# Mutating a nanobody against the putative esterase Rv1847

Target, bacterial Rv1847: MQPSPDSPAPLNVTVPFDSELGLQFTELGPDGARAQLDVRPKLLQLTGVVHGGVYCAMIESIASMAAFAWLNSHGEGGSVVGVNNNTDFVRSISSGMVYGTAEPLHRGRRQQLWLVTITDDTDRVVARGQVRLQNLEARP

Starting nanobody: EVQLQASGGGLVQAGGSLRLSCAASRSIDDSLMYGWYRQAPGKQRELVASIFILGTTYYPDSVKGRFAISRDNAENTVYLQMNSLKPEDTAVYYCNTYGPDFEPFWGQGTQVTVSS

A model of the two together, with the target as the first chain:
């Protein structure tokens, strides 16, 4: 698959909270999503490392976008809503870029489960989480 | 809130082509996707093409290779090029989009009729 000449360049999706975090999606499709975020000083917690809540928010958004894309590549389409986020924090960092990748664990008619892995510039895992999402019917 | 207007439907002979247009009432820089759906009488609405914000497209097997979705960001318009049309493509065609909070916006439909 190649993007058409009229495809938009990678963009910040203007979701208020994602925009405040600086989350930028670089890939969005039915089999996954990728995003990146530049660690800025205002994302740090008291001791100078990235606040764990930042990773929770990244993981939630990346999983939700991937789940949405999958749901809207199949007959009825619709919306998704997160119903559980279980995130482990693996490595502390204080600067640089972090990258998130969503991989599907289960894509059912009513619910989806996605694994999101957050890595740093050296491809080391910084955080990893599972998000369960409820599919909602497309409304006319 | 965005309003969508689908147009370009009509009557065409089997094997012919049509191009549908879906014009948005304003720019949506944060639209997650645009989709084209169709609904034949007595059937459920089905997705026939989608284009995601970063350019990935999807088509079900029933139209893959015959339909192509594209967008013109300058005109805030999404197109559906339908080639090699078959009588089973007869339906009302709708476009939609989803905002960043996954809220859907639907356009009014346009009738496509394919005669043998």
């Amino acid at each position: 698959m190649q993007p058409s000449p009229d495809s938009p360049a990678p963009l910040n999706v203007t979701v208020p909270f994602d925009s405040e975090l600086g989350l930028q999606f670089t890939e969005l499709g039915p089999d996954g999503a990728r995003a990146q975020l530049d660690v800025r000083p205002k994302l740090l917690q008291l001791t100078g490392v990235v606040h764990g809540g930042v990773y929770c928010a990244m993981i939630e958004s990346i999983a939700s976008m991937a789940a949405f894309a999958w749901l809207n590549s199949h007959g009825e389409g619709g919306s998704v809503v997160g119903v559980n986020n279980n995130t482990d924090f693996v490595r502390s960092i204080s600067s640089g870029m972090v990258y998130g990748t969503a991989e599907p664990l289960h894509r059912g008619r009513r619910q989806q489960l996605w694994l999101v892995t957050i890595t740093d510039d050296t491809d080391r895992v910084v955080a990893r989480g599972q998000v369960r999402l409820q599919n909602l019917e497309a409304r006319p | 809130e965005v309003q969508l207007q689908a147009s370009g439907g009509g009557l065409v002979q089997a094997g012919g082509s049509l191009r549908l247009s879906c014009a948005a009432s304003r720019s949506i820089d944060d639209s997650l996707m645009y989709g084209w759906y169709r609904q034949a009488p007595g059937k459920q609405r089905e997705l026939v093409a989608s284009i995601f914000i970063l350019g990935t497209t999807y088509y079900p097997d029933s139209v893959k290779g015959r339909f192509a979705i594209s967008r013109d960001n300058a005109e805030n318009t999404v197109y559906l090029q339908m080639n090699s049309l078959k009588p089973e493509d007869t339906a009302v065609y709708y476009c939609n989009t989803y905002g960043p909070d996954f809220e859907p916006f639907w356009g009014q439909g346009t009738q496509v009729t394919v005669s043998s």

In the starting model, the nanobody's CDR1 lay against target T14, M65 and F68. CDR2 spanned the target strand at F25–L28 and helix residues A69, N72 and S73, while CDR3 reached target V15, F68 and G78–V80.

Every structure and every effect on binding here was computed, not measured. Numbering is sequential along each chain, not an antibody scheme, and residues belong to the nanobody unless marked as the target's.

## 1. F52V and Y58F

In CDR2, F52 rested on target A69 and N72, and Y58 hydrogen-bonded to the target S73 backbone. The candidate scored far below the starting design and was dropped. It could not be placed reliably, so either the lost ring or the lost hydroxyl may have been responsible.

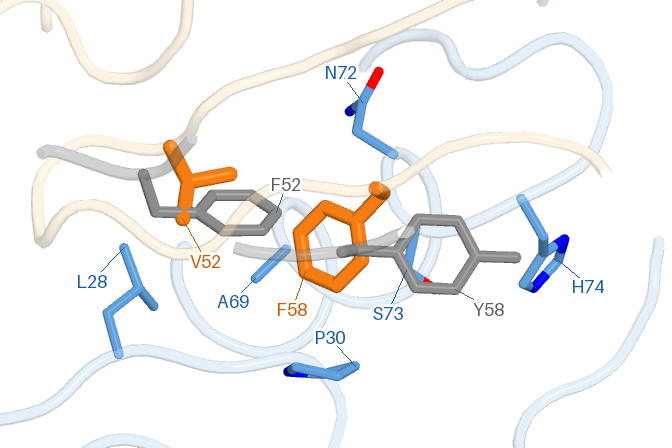
F52V and Y58F near target A69, N72 and S73, with old side chains gray, new ones orange and target residues blue. Here and below, any dashes link polar atoms that lie close in one sampled model; a bond that most other predictions lack is treated as absent in the text.

## 2. I53M and F102L

I53 in CDR2 touched target L11, while F102 in CDR3 nestled among target S64, M65, F68, S79 and V80. The pair brought a large predicted loss, with no dependable binding geometry. Leucine may underfill the ring's space, but its effect was not separated from I53M.

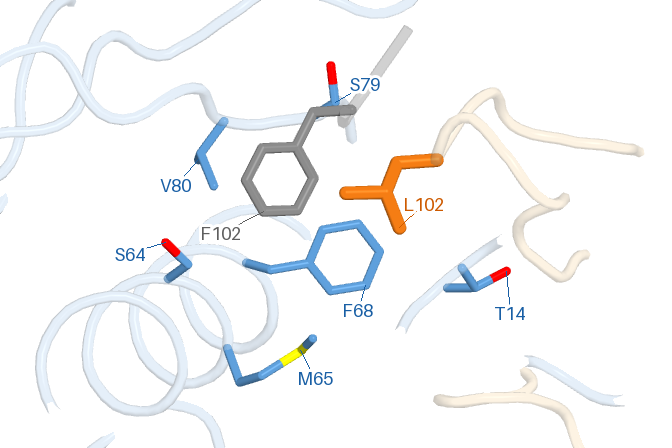
F102L among target S64, M65, F68 and V80.

## 3. P100N

P100 in CDR3 lay against target V15. The candidate underperformed in silico, and its placement was uncertain. Asparagine is more polar and flexible than proline, so it may have weakened a nonpolar contact or loosened the loop.

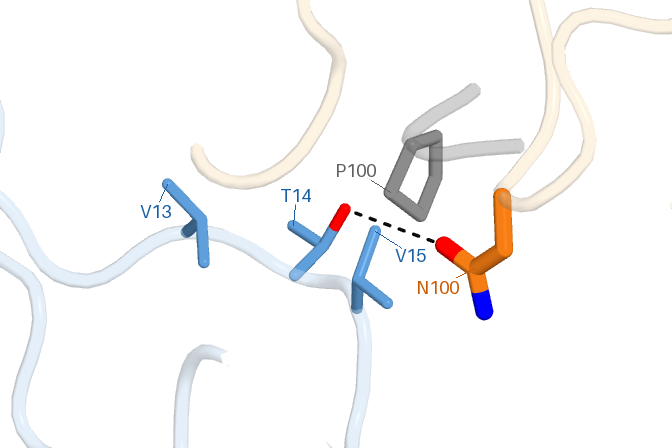
P100N near target V13, T14 and V15.

## 4. L54M

L54 in CDR2 covered target F25, T26 and E27. Methionine scored about level with it and was not kept. The new side chain met target L11 and L28 instead, and Y58 lost its hydrogen bond, suggesting an even trade overall.

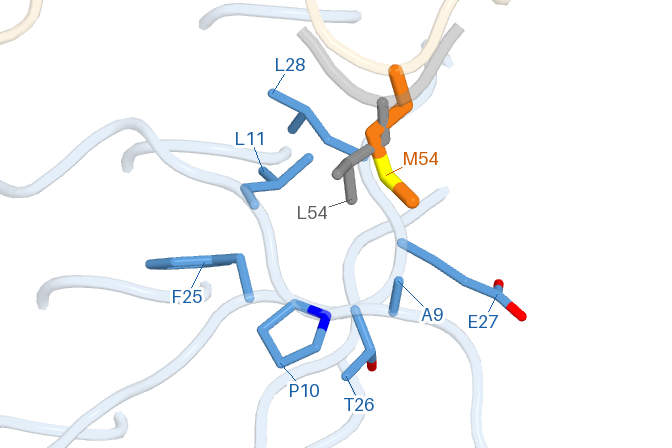
L54M near target L11 and F25–L28.

## 5. I53Y

I53 had contacted only target L11. The tyrosine candidate was predicted to bind far better and became the incumbent.

Y53 lay across target L11, V13 and L28, and its backbone hydrogen-bonded to that of target L11. Framework R71 gained target L11 and a bond to the target A9 backbone, while Y58 gained target P30 but lost its hydrogen bond. The larger ring probably bridged hydrophobic residues of the target's N-terminal loop and strand, helping to hold that loop against the nanobody.

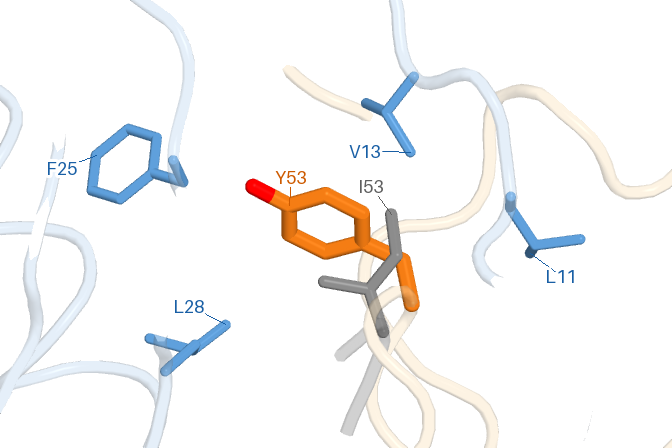
I53Y among target L11, V13, F25 and L28.

## 6. P104I

P104 in CDR3 had no lasting contact with the target. This candidate scored below the incumbent, even though I104 reached target A138 and Y98 gained a hydrogen bond to target N72. F102 lost target S64, so proline may have helped shape the loop that presents that ring.

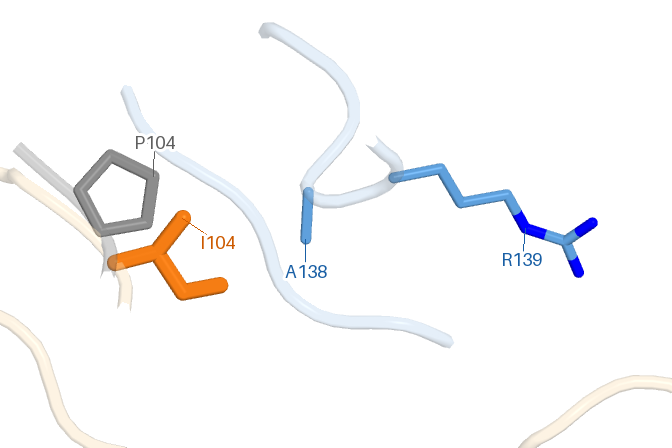
P104I near target A138 and R139.

## 7. D29S and Y58T

D29 in CDR1 only grazed target L11, N12 and V13, and Y58 leaned on target G29, P30 and S73. Together the mutations gave a predicted gain, and both were carried forward.

S29 remained marginal, T58 kept target P30 and S73, and framework W106 lost target P140. These contacts do not explain the gain, and neither mutation can be credited alone.

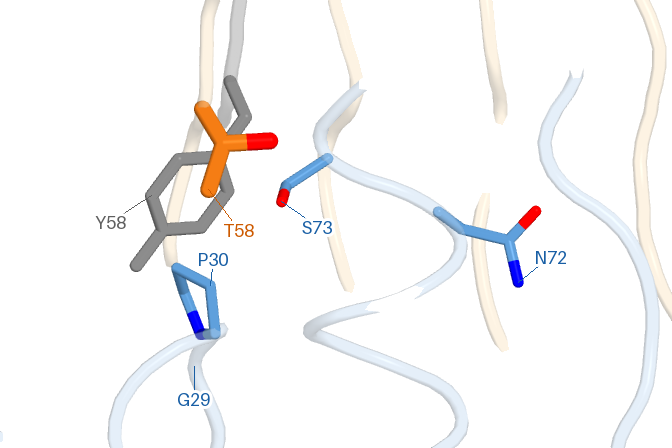
Y58T near target G29, P30 and S73.

## 8. S29Q and Y53F

S29 skimmed target L11–V13, while Y53 sat against target L11, V13 and L28. The candidate outperformed the incumbent in silico and replaced it.

Q29 rested on target L11, paired its backbone with those of target N12 and V13, and also hydrogen-bonded to the target N12 backbone through its side chain. F53 kept tyrosine's contacts and added target F25 and M65. Glutamine plausibly secured the target loop, while a ring without a hydroxyl may have suited the nonpolar surroundings better. Either or both could account for the gain.

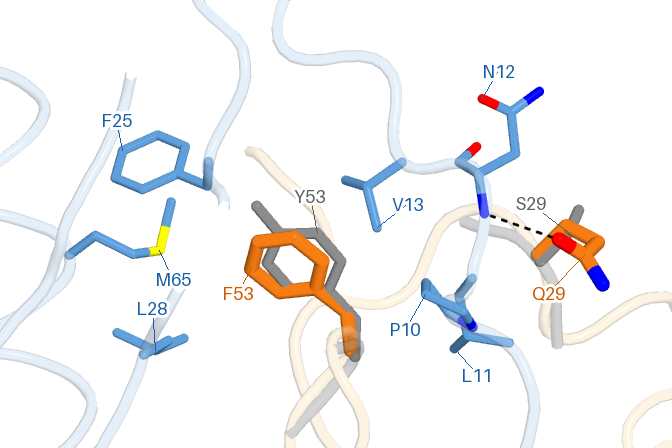
S29Q and Y53F near target L11, N12, V13, F25 and M65.

## 9. I28T

I28 in CDR1 touched target L11. Predicted binding was essentially unchanged, and the incumbent stayed. T28 made no persistent contact, and F53 also lost its packing against target L11, which suggests some tolerance in how that leucine is covered.

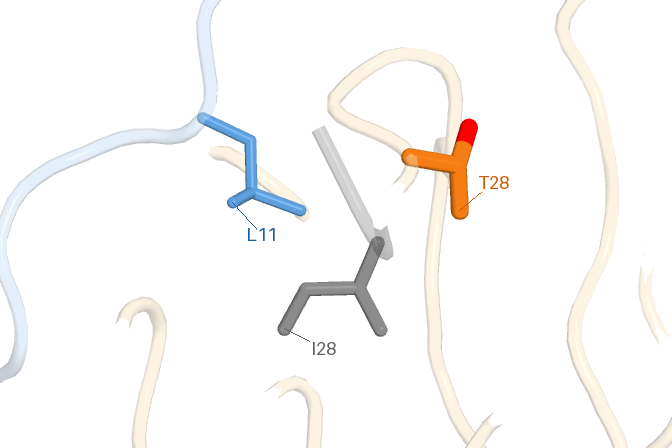
I28T beside target L11.

## 10. S50Y and F102P

S50 in CDR2 hydrogen-bonded to the target N72 backbone. F102 contacted target S64, F68 and V80, with a backbone hydrogen bond to target S79. The candidate was predicted to bind far worse, and no trustworthy complex emerged. Tyrosine may have been too bulky for serine's place, and proline lacks both an aromatic ring and a backbone NH; either could have done the damage.

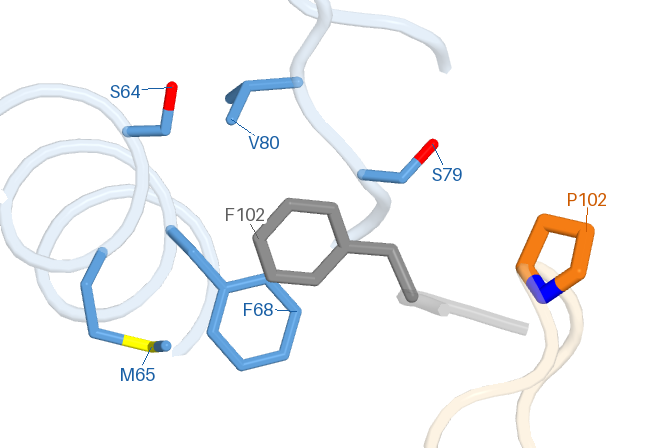
F102P among target S64, F68, S79 and V80.

## 11. D30T and Y98V

D30 in CDR1 hydrogen-bonded to the target T14 backbone. Y98 in CDR3 lay on target F68 and G78 and bonded to the latter's backbone. A predicted loss followed.

Both bonds disappeared: T30 merely brushed target N12 and V13, and V98 kept only target F68. F102 also lost target S64 and its bond to target S79. The missing hydrogen bonds probably mattered, though each mutation's share is unknown.

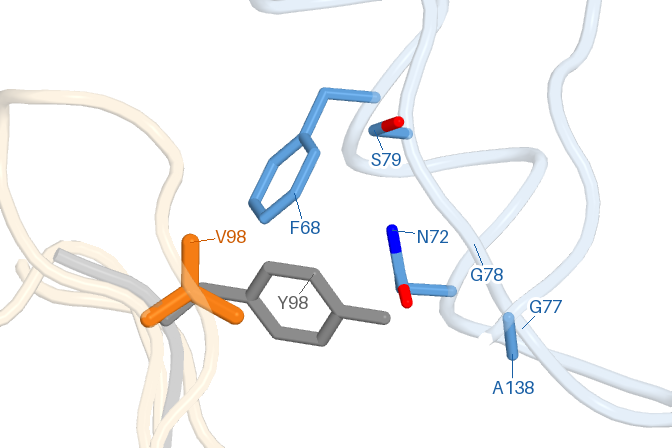
Y98V near target F68, G78 and S79.

## 12. F53I

F53 engaged target L11, V13, F25, L28 and M65. Restoring isoleucine scored below the incumbent. I53 made only glancing contact with target L11 and L28 and lacked the backbone bond, while I28 and Q29 both slipped off target L11. The ring therefore seemed both to fill this hydrophobic patch and to support neighbouring CDR1 contacts.

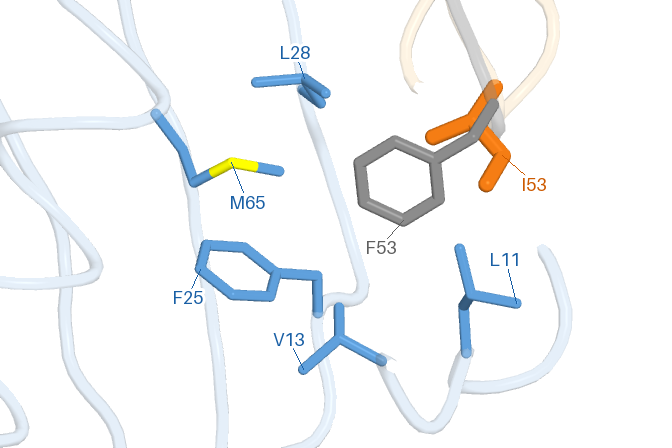
F53I among target L11, V13, F25, L28 and M65.

## 13. Q29S and F53I

Q29 held the backbone of target N12 and V13, and F53 occupied the patch around target L11. This candidate underperformed in silico by a wide margin.

S29 had no stable contact, I53 kept only target L11, and D30 lost its bond to target T14. The drop exceeded that of F53I alone, suggesting that glutamine contributed in its own right, at least alongside I53.

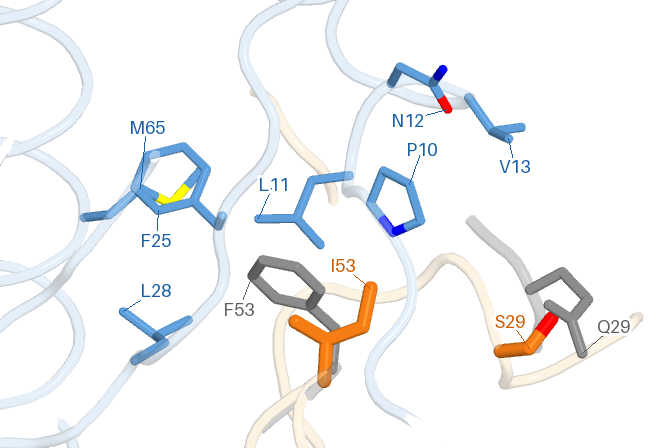
Q29S and F53I near target L11, N12, V13 and F25.

## 14. I28L and S31N

In CDR1, I28 rested on target L11, and S31 lay at the fringe of target L11 and V13. The candidate scored on a par with the incumbent and was not adopted. Both new residues kept the old contacts. D30 gained hydrogen bonds to target N12 and T14 while Q29 lost its bond to target V13, perhaps balancing out.

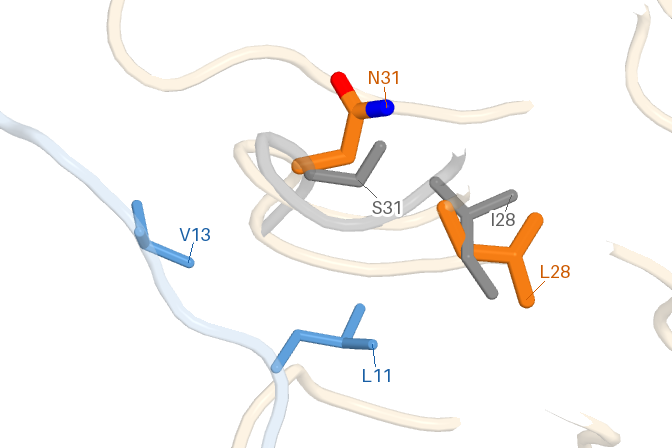
I28L and S31N beside target L11 and V13.

## 15. Q29N and T58Y

Q29 engaged target L11–V13, and T58 touched target P30 and S73. The pair was predicted to bind worse and was discarded. Y58 met the same residues as threonine, but N29 lost glutamine's hydrogen bonds and scarcely reached the loop. The shorter amide is the likelier cause, although it was not tested alone.

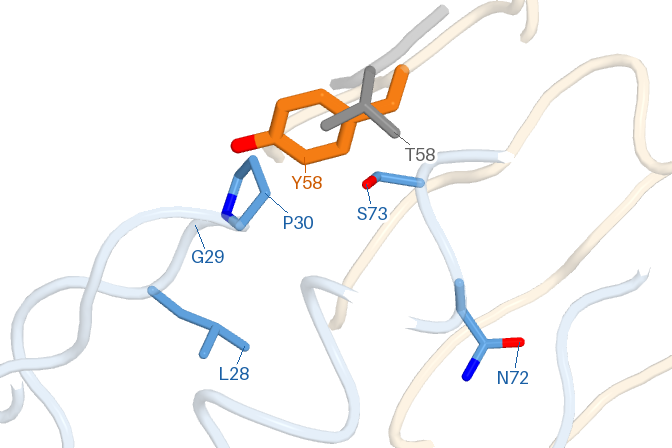
T58Y near target P30 and S73.

## The final design and what the predictions favor

Candidate 8 was the best overall. It differed from the start by D29Q, I53F and Y58T, scored far above it, and had a confidently modelled interface.

Final nanobody: EVQLQASGGGLVQAGGSLRLSCAASRSIQDSLMYGWYRQAPGKQRELVASIFFLGTTTYPDSVKGRFAISRDNAENTVYLQMNSLKPEDTAVYYCNTYGPDFEPFWGQGTQVTVSS

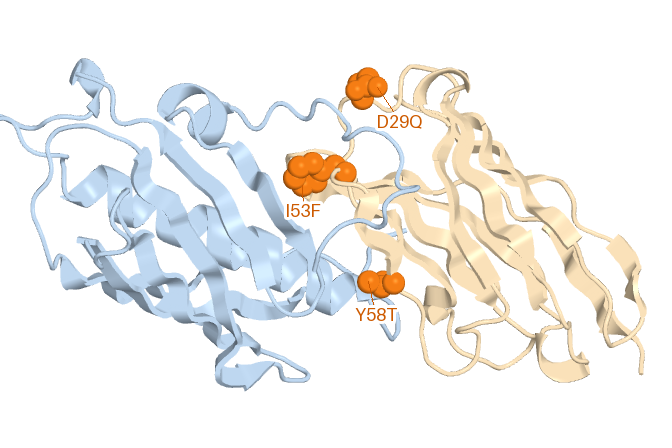
The final complex, with the target pale blue, the nanobody pale orange and the side chains changed by D29Q, I53F and Y58T as orange spheres.

The predictions favor a binder that holds the target's N-terminal loop while covering the adjacent strand and helix. The clearest preference is for an aromatic ring at position 53, where phenylalanine spans target L11, V13, F25, L28 and M65. Glutamine at 29 appears to supply the reach and hydrogen bonding that suit the backbone of target N12 and V13. Threonine at 58 was favored only in paired mutations.

Around the target helix and G78–V80, the predictions support keeping aromatic F52, Y98 and F102 and small, polar S50, with D30 bonding to target T14 nearby. That evidence also comes from pairs. Positions 28, 31 and 54 tolerated the substitutions tried, without predicted benefit.

The results argue against trading the interface rings for smaller aliphatic side chains, shortening Q29, or replacing the CDR3 prolines at 100 and 104, even when a replacement adds a contact.